Biochemist: The target is a cold-shock domain protein from Chloroflexota, and the binder is an antibody Fv.

Target: MPKGTIRRLMERGFGFIKTEEEKDFFFHRNDLEGVEFASLNEGQEVEFEKGQGQDGRPKAVKVRLTETQADDDSGDNGGDDGG

Starting Fv: VH: QVQLVQSGAEVKKPGASVKVSCKASGYTFTDYYINWVRQATGQGLEWMGWMDPEMGDTGYAQKFQGRVTMTRNTSISTAYMELSSLRSEDTAVYYCARSEPPTEDSFTTGMDVWGQGTTVTVSS VL: QSVLTQPPSVSAAPGQKVTISCSGSSSNIGLYNVYWYQQLPGTAPKLLIYSNNQRPSGIPDRFSGSKSGTSATLGITGLQTGDEADYYCGTGTSSIDDFNVFGGGTKLTVL

Predicted structure:
Amino acid sequence: MPKGTIRRLMERGFGFIKTEEEKDFFFHRNDLEGVEFASLNEGQEVEFEKGQGQDGRPKAVKVRLTETQADDDSGDNGGDDGG
Amino acid sequence: QVQLVQSGAEVKKPGASVKVSCKASGYTFTDYYINWVRQATGQGLEWMGWMDPEMGDTGYAQKFQGRVTMTRNTSISTAYMELSSLRSEDTAVYYCARSEPPTEDSFTTGMDVWGQGTTVTVSS
Amino acid sequence: QSVLTQPPSVSAAPGQKVTISCSGSSSNIGLYNVYWYQQLPGTAPKLLIYSNNQRPSGIPDRFSGSKSGTSATLGITGLQTGDEADYYCGTGTSSIDDFNVFGGGTKLTVL
């Protein structure tokens, strides 16, 4: 599965992923999986599938943070008193 | 009528800065990117960067990073390009031009409306 | 030196046909739509062809565009003296830092 690093995030809800292929892959917020666009940061490592836009342009689809980032927020506020 | 109207000619000395304005009319200013493109006398077109009027984001060509700033004032539908540390090689006509922003399915770079150009002369 | 290569000049007589080539690479024309601009003497560029082969309203059908592989072509038939201009191709690139590029331009002379 292709991997890369978020190189640029644009506030209209799209960004670019830098890969070893010497080209940036475009992605749109609607192609994210398991993460909201507003929570992304440049420099984060992602994995994705290669897709194609209507203009023929290659893009990244099914974009998600790598496993180590995706599982980072697992419930350390354990107020278990139920109350 | 869709129109981009730019500020008048500028004469500058080396080391100075210049700020060119580009006023949009006839369309919703924040719906389109504004690009800046320059052309030295007898030379081709050179893309300098783009600016999103709605969000304020910019993307600058590598050649101009560190010297160019692109901004806007949405209340008066006006985009600005400022180029600092001017040299004689910066003598050119500077154009603003609009393009559609990217969508989920398309990323167009076409510039469908251009300003009339602003001549900037850098001489000692 | 332009990322997109165009012939520096072309010429033909009124009524004839001319083509203007634009050669790029797999990182620009091979991936992105091509646009053509006409710049009449002393004026700003004007969009002539968008999305490889589409004409804006008001552009006559004697102007045509095409793209194959990493190259694009502007075709002009029925040449008129008013077509004397510089013609530029443009496209995107796969680099955010140089997102838009132009060809070096082609001067069309109608003799």

Where is the site?

Structural biologist: It spans the target's strands and adjoining loops, where Phe14, Phe16 and Phe26 lie among charged residues such as Arg7, Arg12, Arg57 and Lys59. Binder residues carry VH or VL, and all others are the target's. Numbering is sequential along each chain. All structures and binding changes here are computed, not measured.

Biochemist: What does VH Thr30→Asp/Asp57→Gln do?

Structural biologist: VH Thr30 in CDR-H1 hydrogen-bonds Arg12 through its backbone, while VH Asp57 in CDR-H2 bonds to Glu11's backbone despite their like charges. Predicted binding is reduced. The glutamine adds contacts with Leu9 and Met10, so the contacts don't explain the loss.

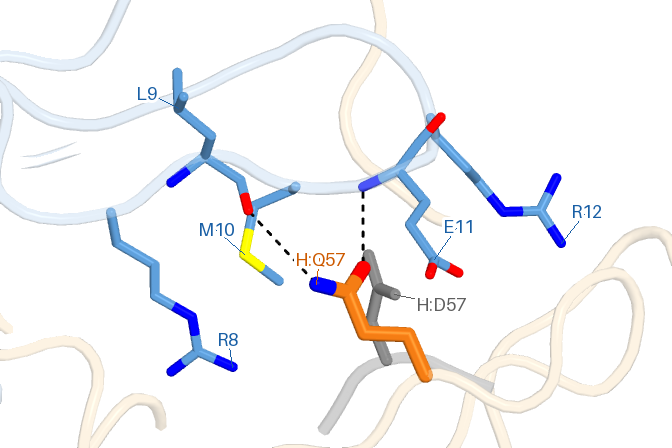
VH Asp57→Gln, old side chain gray and new orange, with target Arg8 through Arg12 in blue. Each close-up shows one of several predicted models, with close polar atoms joined by dashes; some don't hold up in repeat predictions, and the text doesn't count them.

Biochemist: And VH Pro101→Phe/VL Asp97→Gln?

Structural biologist: The CDR-H3 proline rests against Arg12, and the CDR-L3 aspartate pairs with Arg7. This mutant is predicted to be deleterious. The salt bridge disappears, and VH Tyr33 and VH Asp52 stop packing against Arg12; either loss could matter.

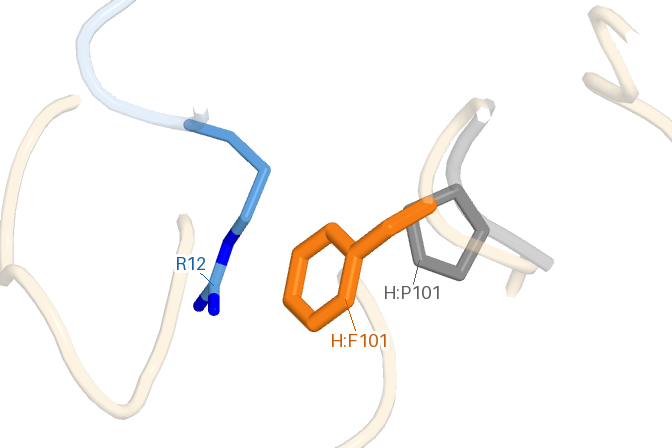
VH Pro101→Phe beside target Arg12.

Biochemist: What about VH Glu104→Ala/VL Asp97→Ser?

Structural biologist: Besides the Arg7 partner, this replaces a CDR-H3 glutamate touching His28, Asn30 and Lys59. It is less likely to bind, by the model. No reliable pose emerges, so the cause stays open.

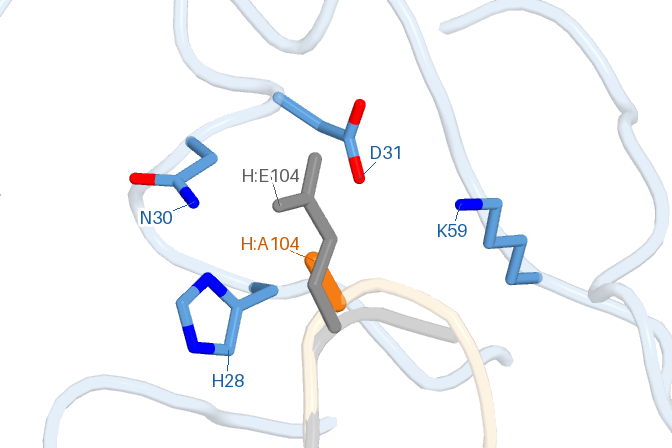
VH Glu104→Ala with target His28, Asn30 and Lys59.

Biochemist: VH Asp57→His/VL Phe99→Trp?

Structural biologist: The aspartate meets Glu11, and the CDR-L3 phenylalanine lies against Phe16. Predicted binding is reduced. The larger rings may fit poorly, but the placement is too uncertain to tell.

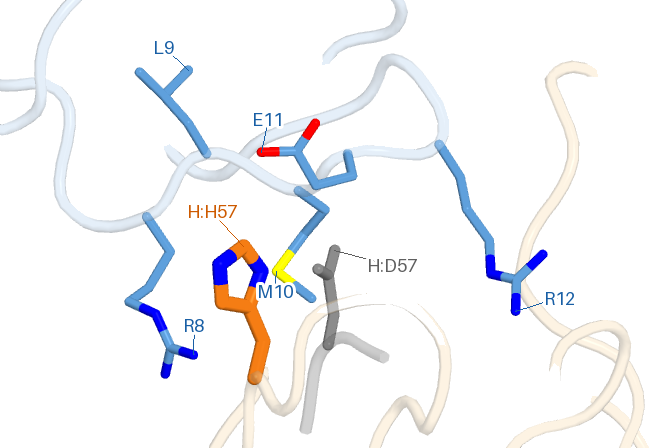
VH Asp57→His near target Met10 and Glu11.

Biochemist: How does VH Trp50→Arg/VL Leu31→Ser fare?

Structural biologist: The CDR-H2 tryptophan covers Met10, and the CDR-L1 leucine touches Pro58. The pair is predicted to be deleterious. Serine still reaches Pro58, but arginine only grazes Met10, and VH Asp105 loses its salt bridge to Lys59. Poorer hydrophobic packing may contribute.

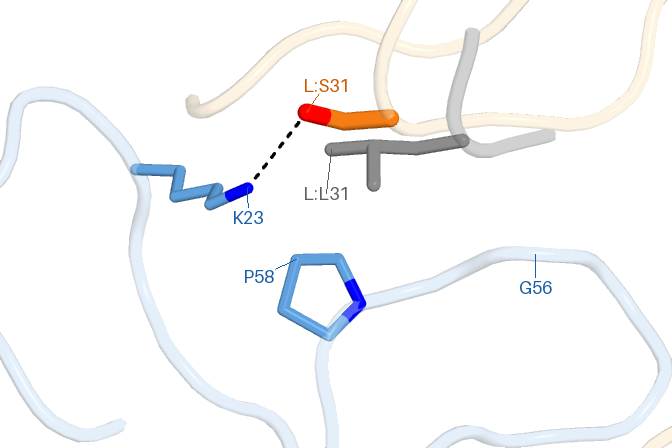
VL Leu31→Ser near target Pro58.

Biochemist: And VH Glu104→His/VL Asn33→Arg?

Structural biologist: The glutamate hydrogen-bonds Asn30, while the CDR-L1 asparagine just brushes Asp55. By the model, this mutant is less likely to bind. Arginine now leans on Asp55, but histidine lacks the Asn30 bond, possibly outweighing that gain.

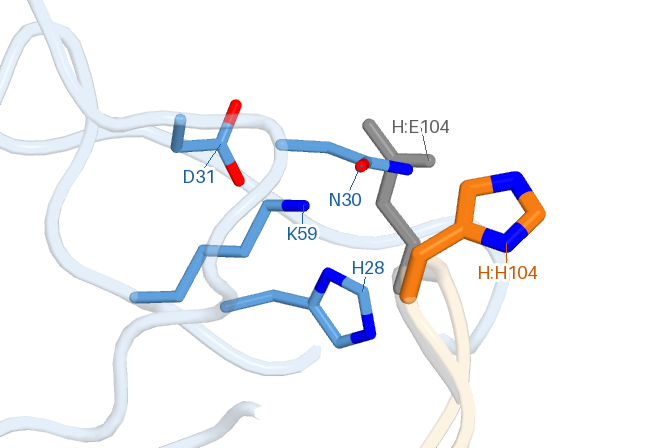
VH Glu104→His with target His28 and Asn30.

Biochemist: What about VL Ile96→Leu alone?

Structural biologist: This CDR-L3 isoleucine sits against Arg7 and Phe16. Predicted binding is reduced. Leucine keeps both and adds Arg8, although VH Asp52 loses its packing with Arg12. Isoleucine's branching may fit better, but the contacts give no clear answer.

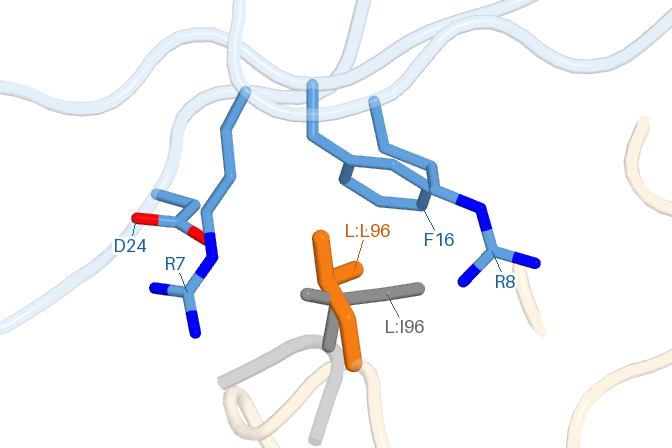
VL Ile96→Leu among target Arg7, Arg8 and Phe16.

Biochemist: VH Thr30→Arg/Asp105→Asn?

Structural biologist: The threonine's backbone bonds to Arg12. The CDR-H3 aspartate pairs with Lys59 and holds Gln54 through packing and a backbone bond. The swaps are predicted to be neutral. The Arg12 bond survives, while asparagine keeps only the Gln54 packing. A new contact between VH Phe107 and Phe26 may compensate.

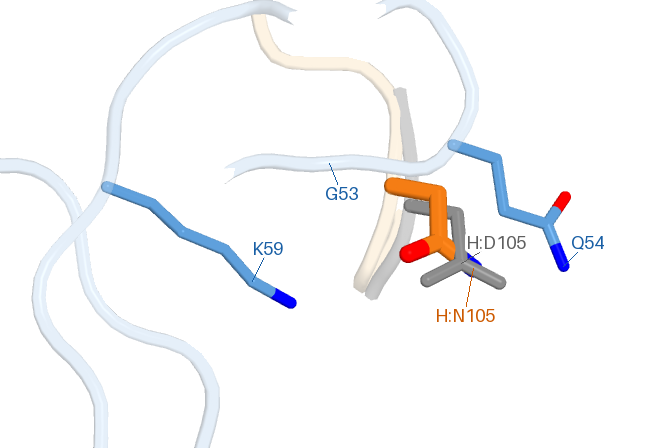
VH Asp105→Asn with target Gln54 and Lys59.

Biochemist: And VH Asp105→Gly?

Structural biologist: Again the aspartate starts against Gln54 and Lys59. This swap is predicted to be deleterious. Only the backbone bond remains. Unlike asparagine, glycine gives up the Gln54 packing and may loosen the loop, which could explain the difference.

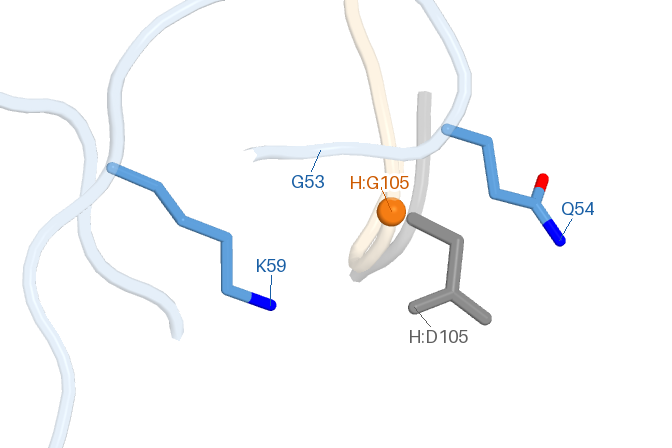
VH Asp105→Gly with target Gln54 and Lys59.

Biochemist: What does VH Ser106→Asn do?

Structural biologist: This CDR-H3 serine only skims Asp55 and Arg57. Predicted binding is essentially unchanged, so the starting Fv remains the current lead. Asparagine hardly reaches Arg57, suggesting that neither side chain contributes much here.

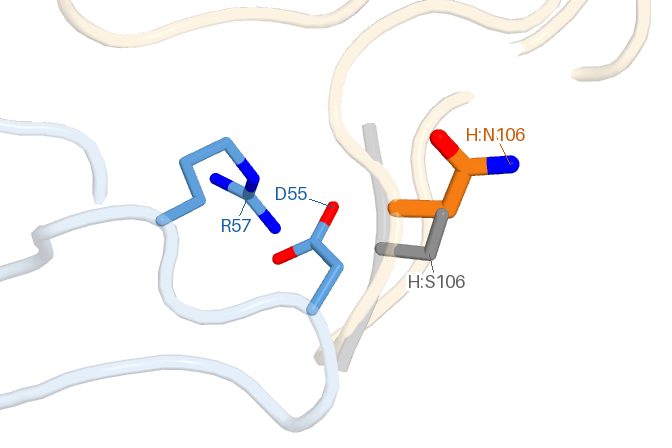
VH Ser106→Asn near target Asp55 and Arg57.

Biochemist: How about VH Tyr33→Phe/Glu54→Gln?

Structural biologist: Both meet Arg12, the CDR-H1 tyrosine by packing and the CDR-H2 glutamate by a salt bridge. Predicted binding is improved, and this becomes the current lead. Phenylalanine touches both Arg12 and Phe14, glutamine hydrogen-bonds and lies along Arg12, and VH Met55 reaches it too. Closer packing may repay the lost charge pair, though neither swap can be credited alone.

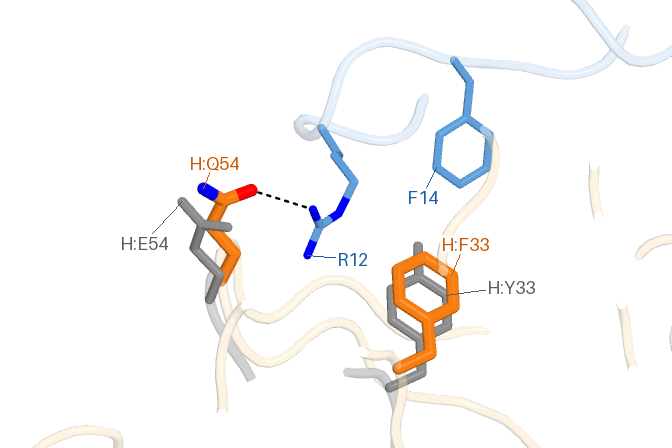
VH Tyr33→Phe/Glu54→Gln with target Arg12 and Phe14.

Biochemist: And VH Met55→Tyr?

Structural biologist: That CDR-H2 methionine now lies over Glu11 and Arg12. The swap is predicted to be beneficial and is carried forward. Tyrosine has the same partners, while VH Gln54 retains only its hydrogen bond. A flat, rigid ring perhaps covers this target loop better.

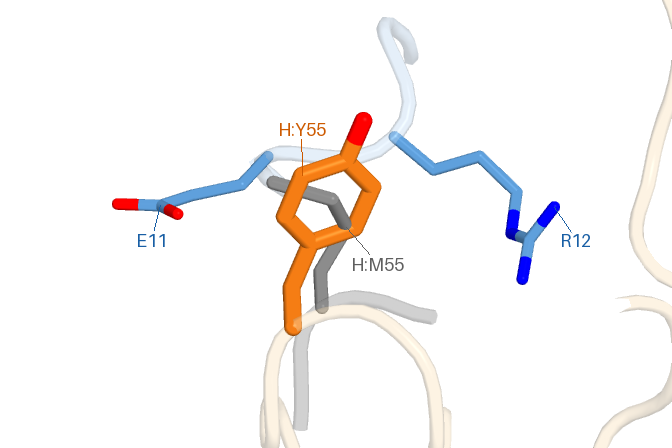
VH Met55→Tyr beside target Glu11 and Arg12.

Biochemist: What about VH Gln54→Trp?

Structural biologist: In the current lead, the glutamine hydrogen-bonds Arg12. The mutant is less likely to bind, by the model. Tryptophan scarcely contacts Arg12, probably because it lacks the accepting oxygen that both glutamine and glutamate offer.

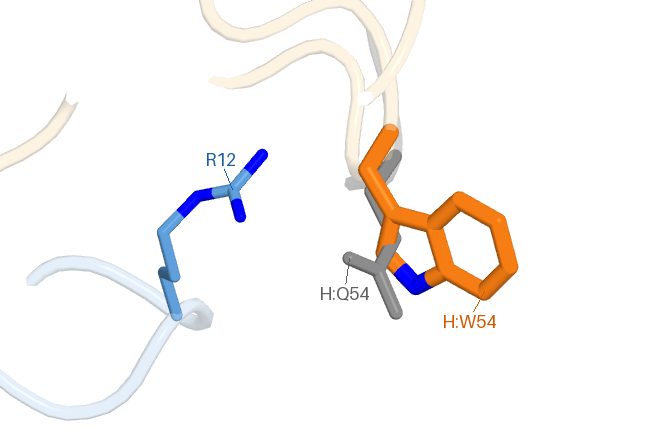
VH Gln54→Trp beside target Arg12.

Biochemist: VH Glu104→Asp/VL Ser27→Ala?

Structural biologist: The glutamate engages His28, Asn30 and Lys59, whereas the CDR-L1 serine merely grazes Lys23. Predicted binding is about unchanged, and neither swap is kept. Alanine makes no stable contact, but aspartate preserves the His28 packing and both hydrogen bonds, which seems sufficient.

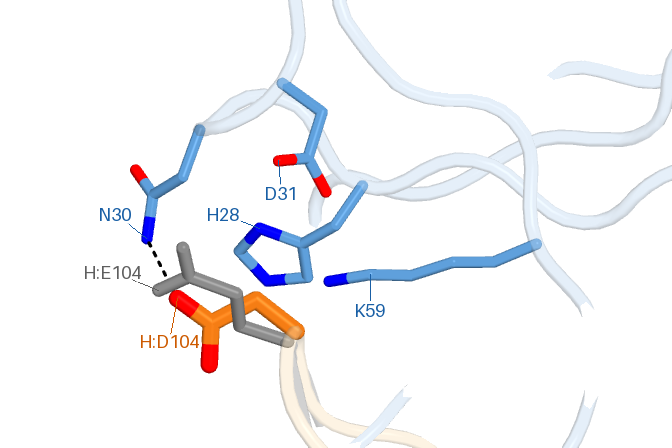
VH Glu104→Asp with target His28, Asn30 and Lys59.

Biochemist: How does VL Ser94→Gln/Ile96→Asn fare?

Structural biologist: Both CDR-L3 residues bond to Asp24 through their backbones. The serine also touches Lys23, and the isoleucine Arg7, Arg8 and Phe16. Together the swaps are predicted to be deleterious. Glutamine keeps its partners, but asparagine makes only glancing contacts. Lost nonpolar packing plausibly outweighs a new salt bridge from VL Asp97 to Arg8.

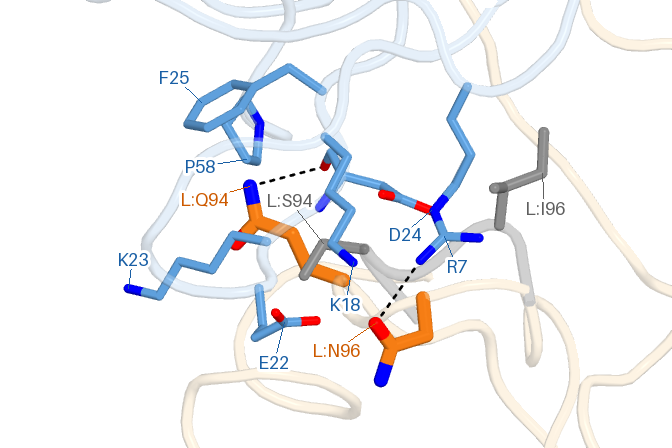
VL Ser94→Gln/Ile96→Asn near target Arg7, Lys23 and Asp24, with the old binder overlaid on the new pose.

Biochemist: And VL Tyr32→Met?

Structural biologist: This CDR-L1 tyrosine rests on Arg57. Predicted binding is greatly improved, making this the current lead. Methionine keeps that contact, and the gains appear in CDR-H3: VH Asp105 regains its Lys59 salt bridge, VH Ser106 settles against Asp55, and VH Phe107 reaches Phe14. A slimmer, flexible side chain may let that loop seat better.

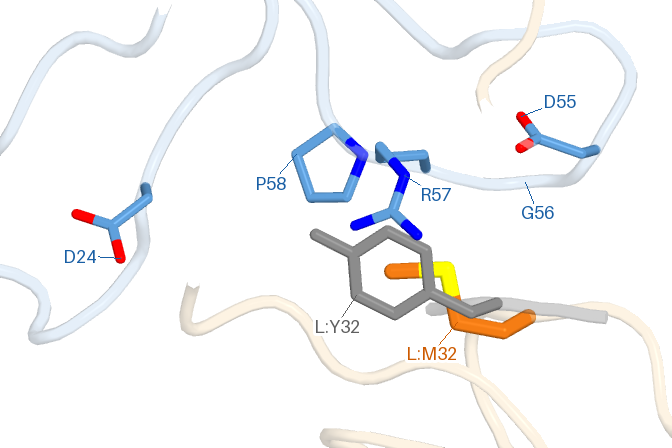
VL Tyr32→Met near target Asp55, Arg57 and Pro58.

Biochemist: What does VL Ser95→Thr do?

Structural biologist: The CDR-L3 serine lightly brushes Asp24. The swap is predicted to be neutral and is not kept. Threonine gains a hydrogen bond to Asp24, which may simply replace one with water.

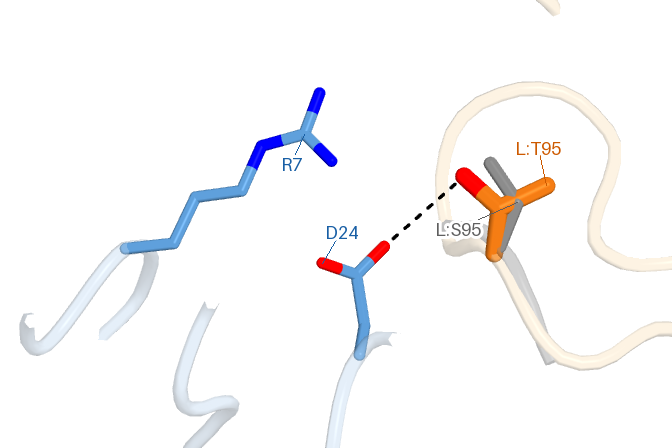
VL Ser95→Thr near target Arg7 and Asp24.

Biochemist: And VH Thr30→Asp by itself?

Structural biologist: The threonine bonds to Arg12 through its backbone. Predicted binding is effectively unchanged, so threonine stays. Aspartate makes the same bond, presumably because the side chain plays little part.

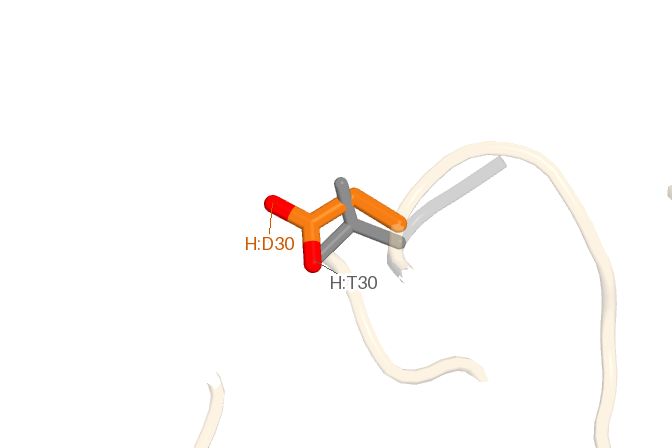
VH Thr30→Asp, with no target residue near enough to draw.

Biochemist: Which design comes out best overall?

Structural biologist: The one carrying VH Tyr33→Phe/Glu54→Gln/Met55→Tyr and VL Tyr32→Met. By the model, it is far more likely to bind than the starting Fv, and its interface is confidently predicted.

Final Fv: VH: QVQLVQSGAEVKKPGASVKVSCKASGYTFTDYFINWVRQATGQGLEWMGWMDPQYGDTGYAQKFQGRVTMTRNTSISTAYMELSSLRSEDTAVYYCARSEPPTEDSFTTGMDVWGQGTTVTVSS VL: QSVLTQPPSVSAAPGQKVTISCSGSSSNIGLMNVYWYQQLPGTAPKLLIYSNNQRPSGIPDRFSGSKSGTSATLGITGLQTGDEADYYCGTGTSSIDDFNVFGGGTKLTVL

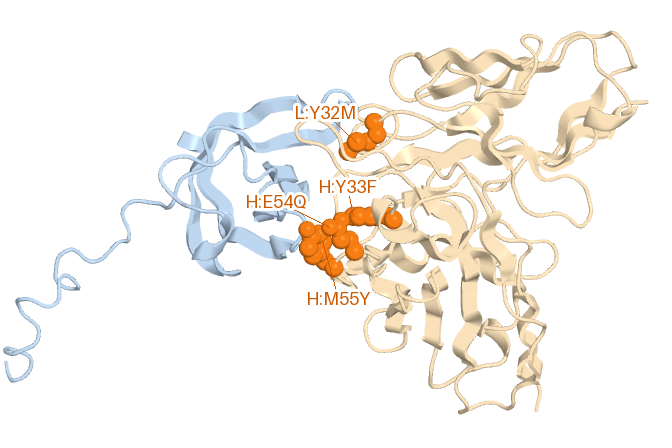
The final complex, target pale blue and binder pale orange, with changed side chains as orange spheres.

Biochemist: So what does this target want from a binder?

Structural biologist: The predictions favor surrounding Arg12 with aromatic rings at VH 33 and VH 55, an acid at VH 52 and a hydrogen-bond acceptor at VH 54. Nonpolar side chains cover Met10 and the three target phenylalanines: VH Trp50, VH Pro102, VH Phe107, VL Ile96 and VL Phe99. Beside Arg57, methionine is preferred to tyrosine at VL 32. The favored polar contacts come from either acid at VH 104 facing Asn30, a VH 105 side chain that reaches Gln54, and VL Asp97 paired with Arg7.

They argue against tryptophan at VH 54, glycine at VH 105 and even leucine at VL 96. Replacing VH Trp50, VH Asp57 or VL Asp97 also looks unfavorable, though that evidence comes only from paired swaps. An added contact alone is no assurance of better predicted binding.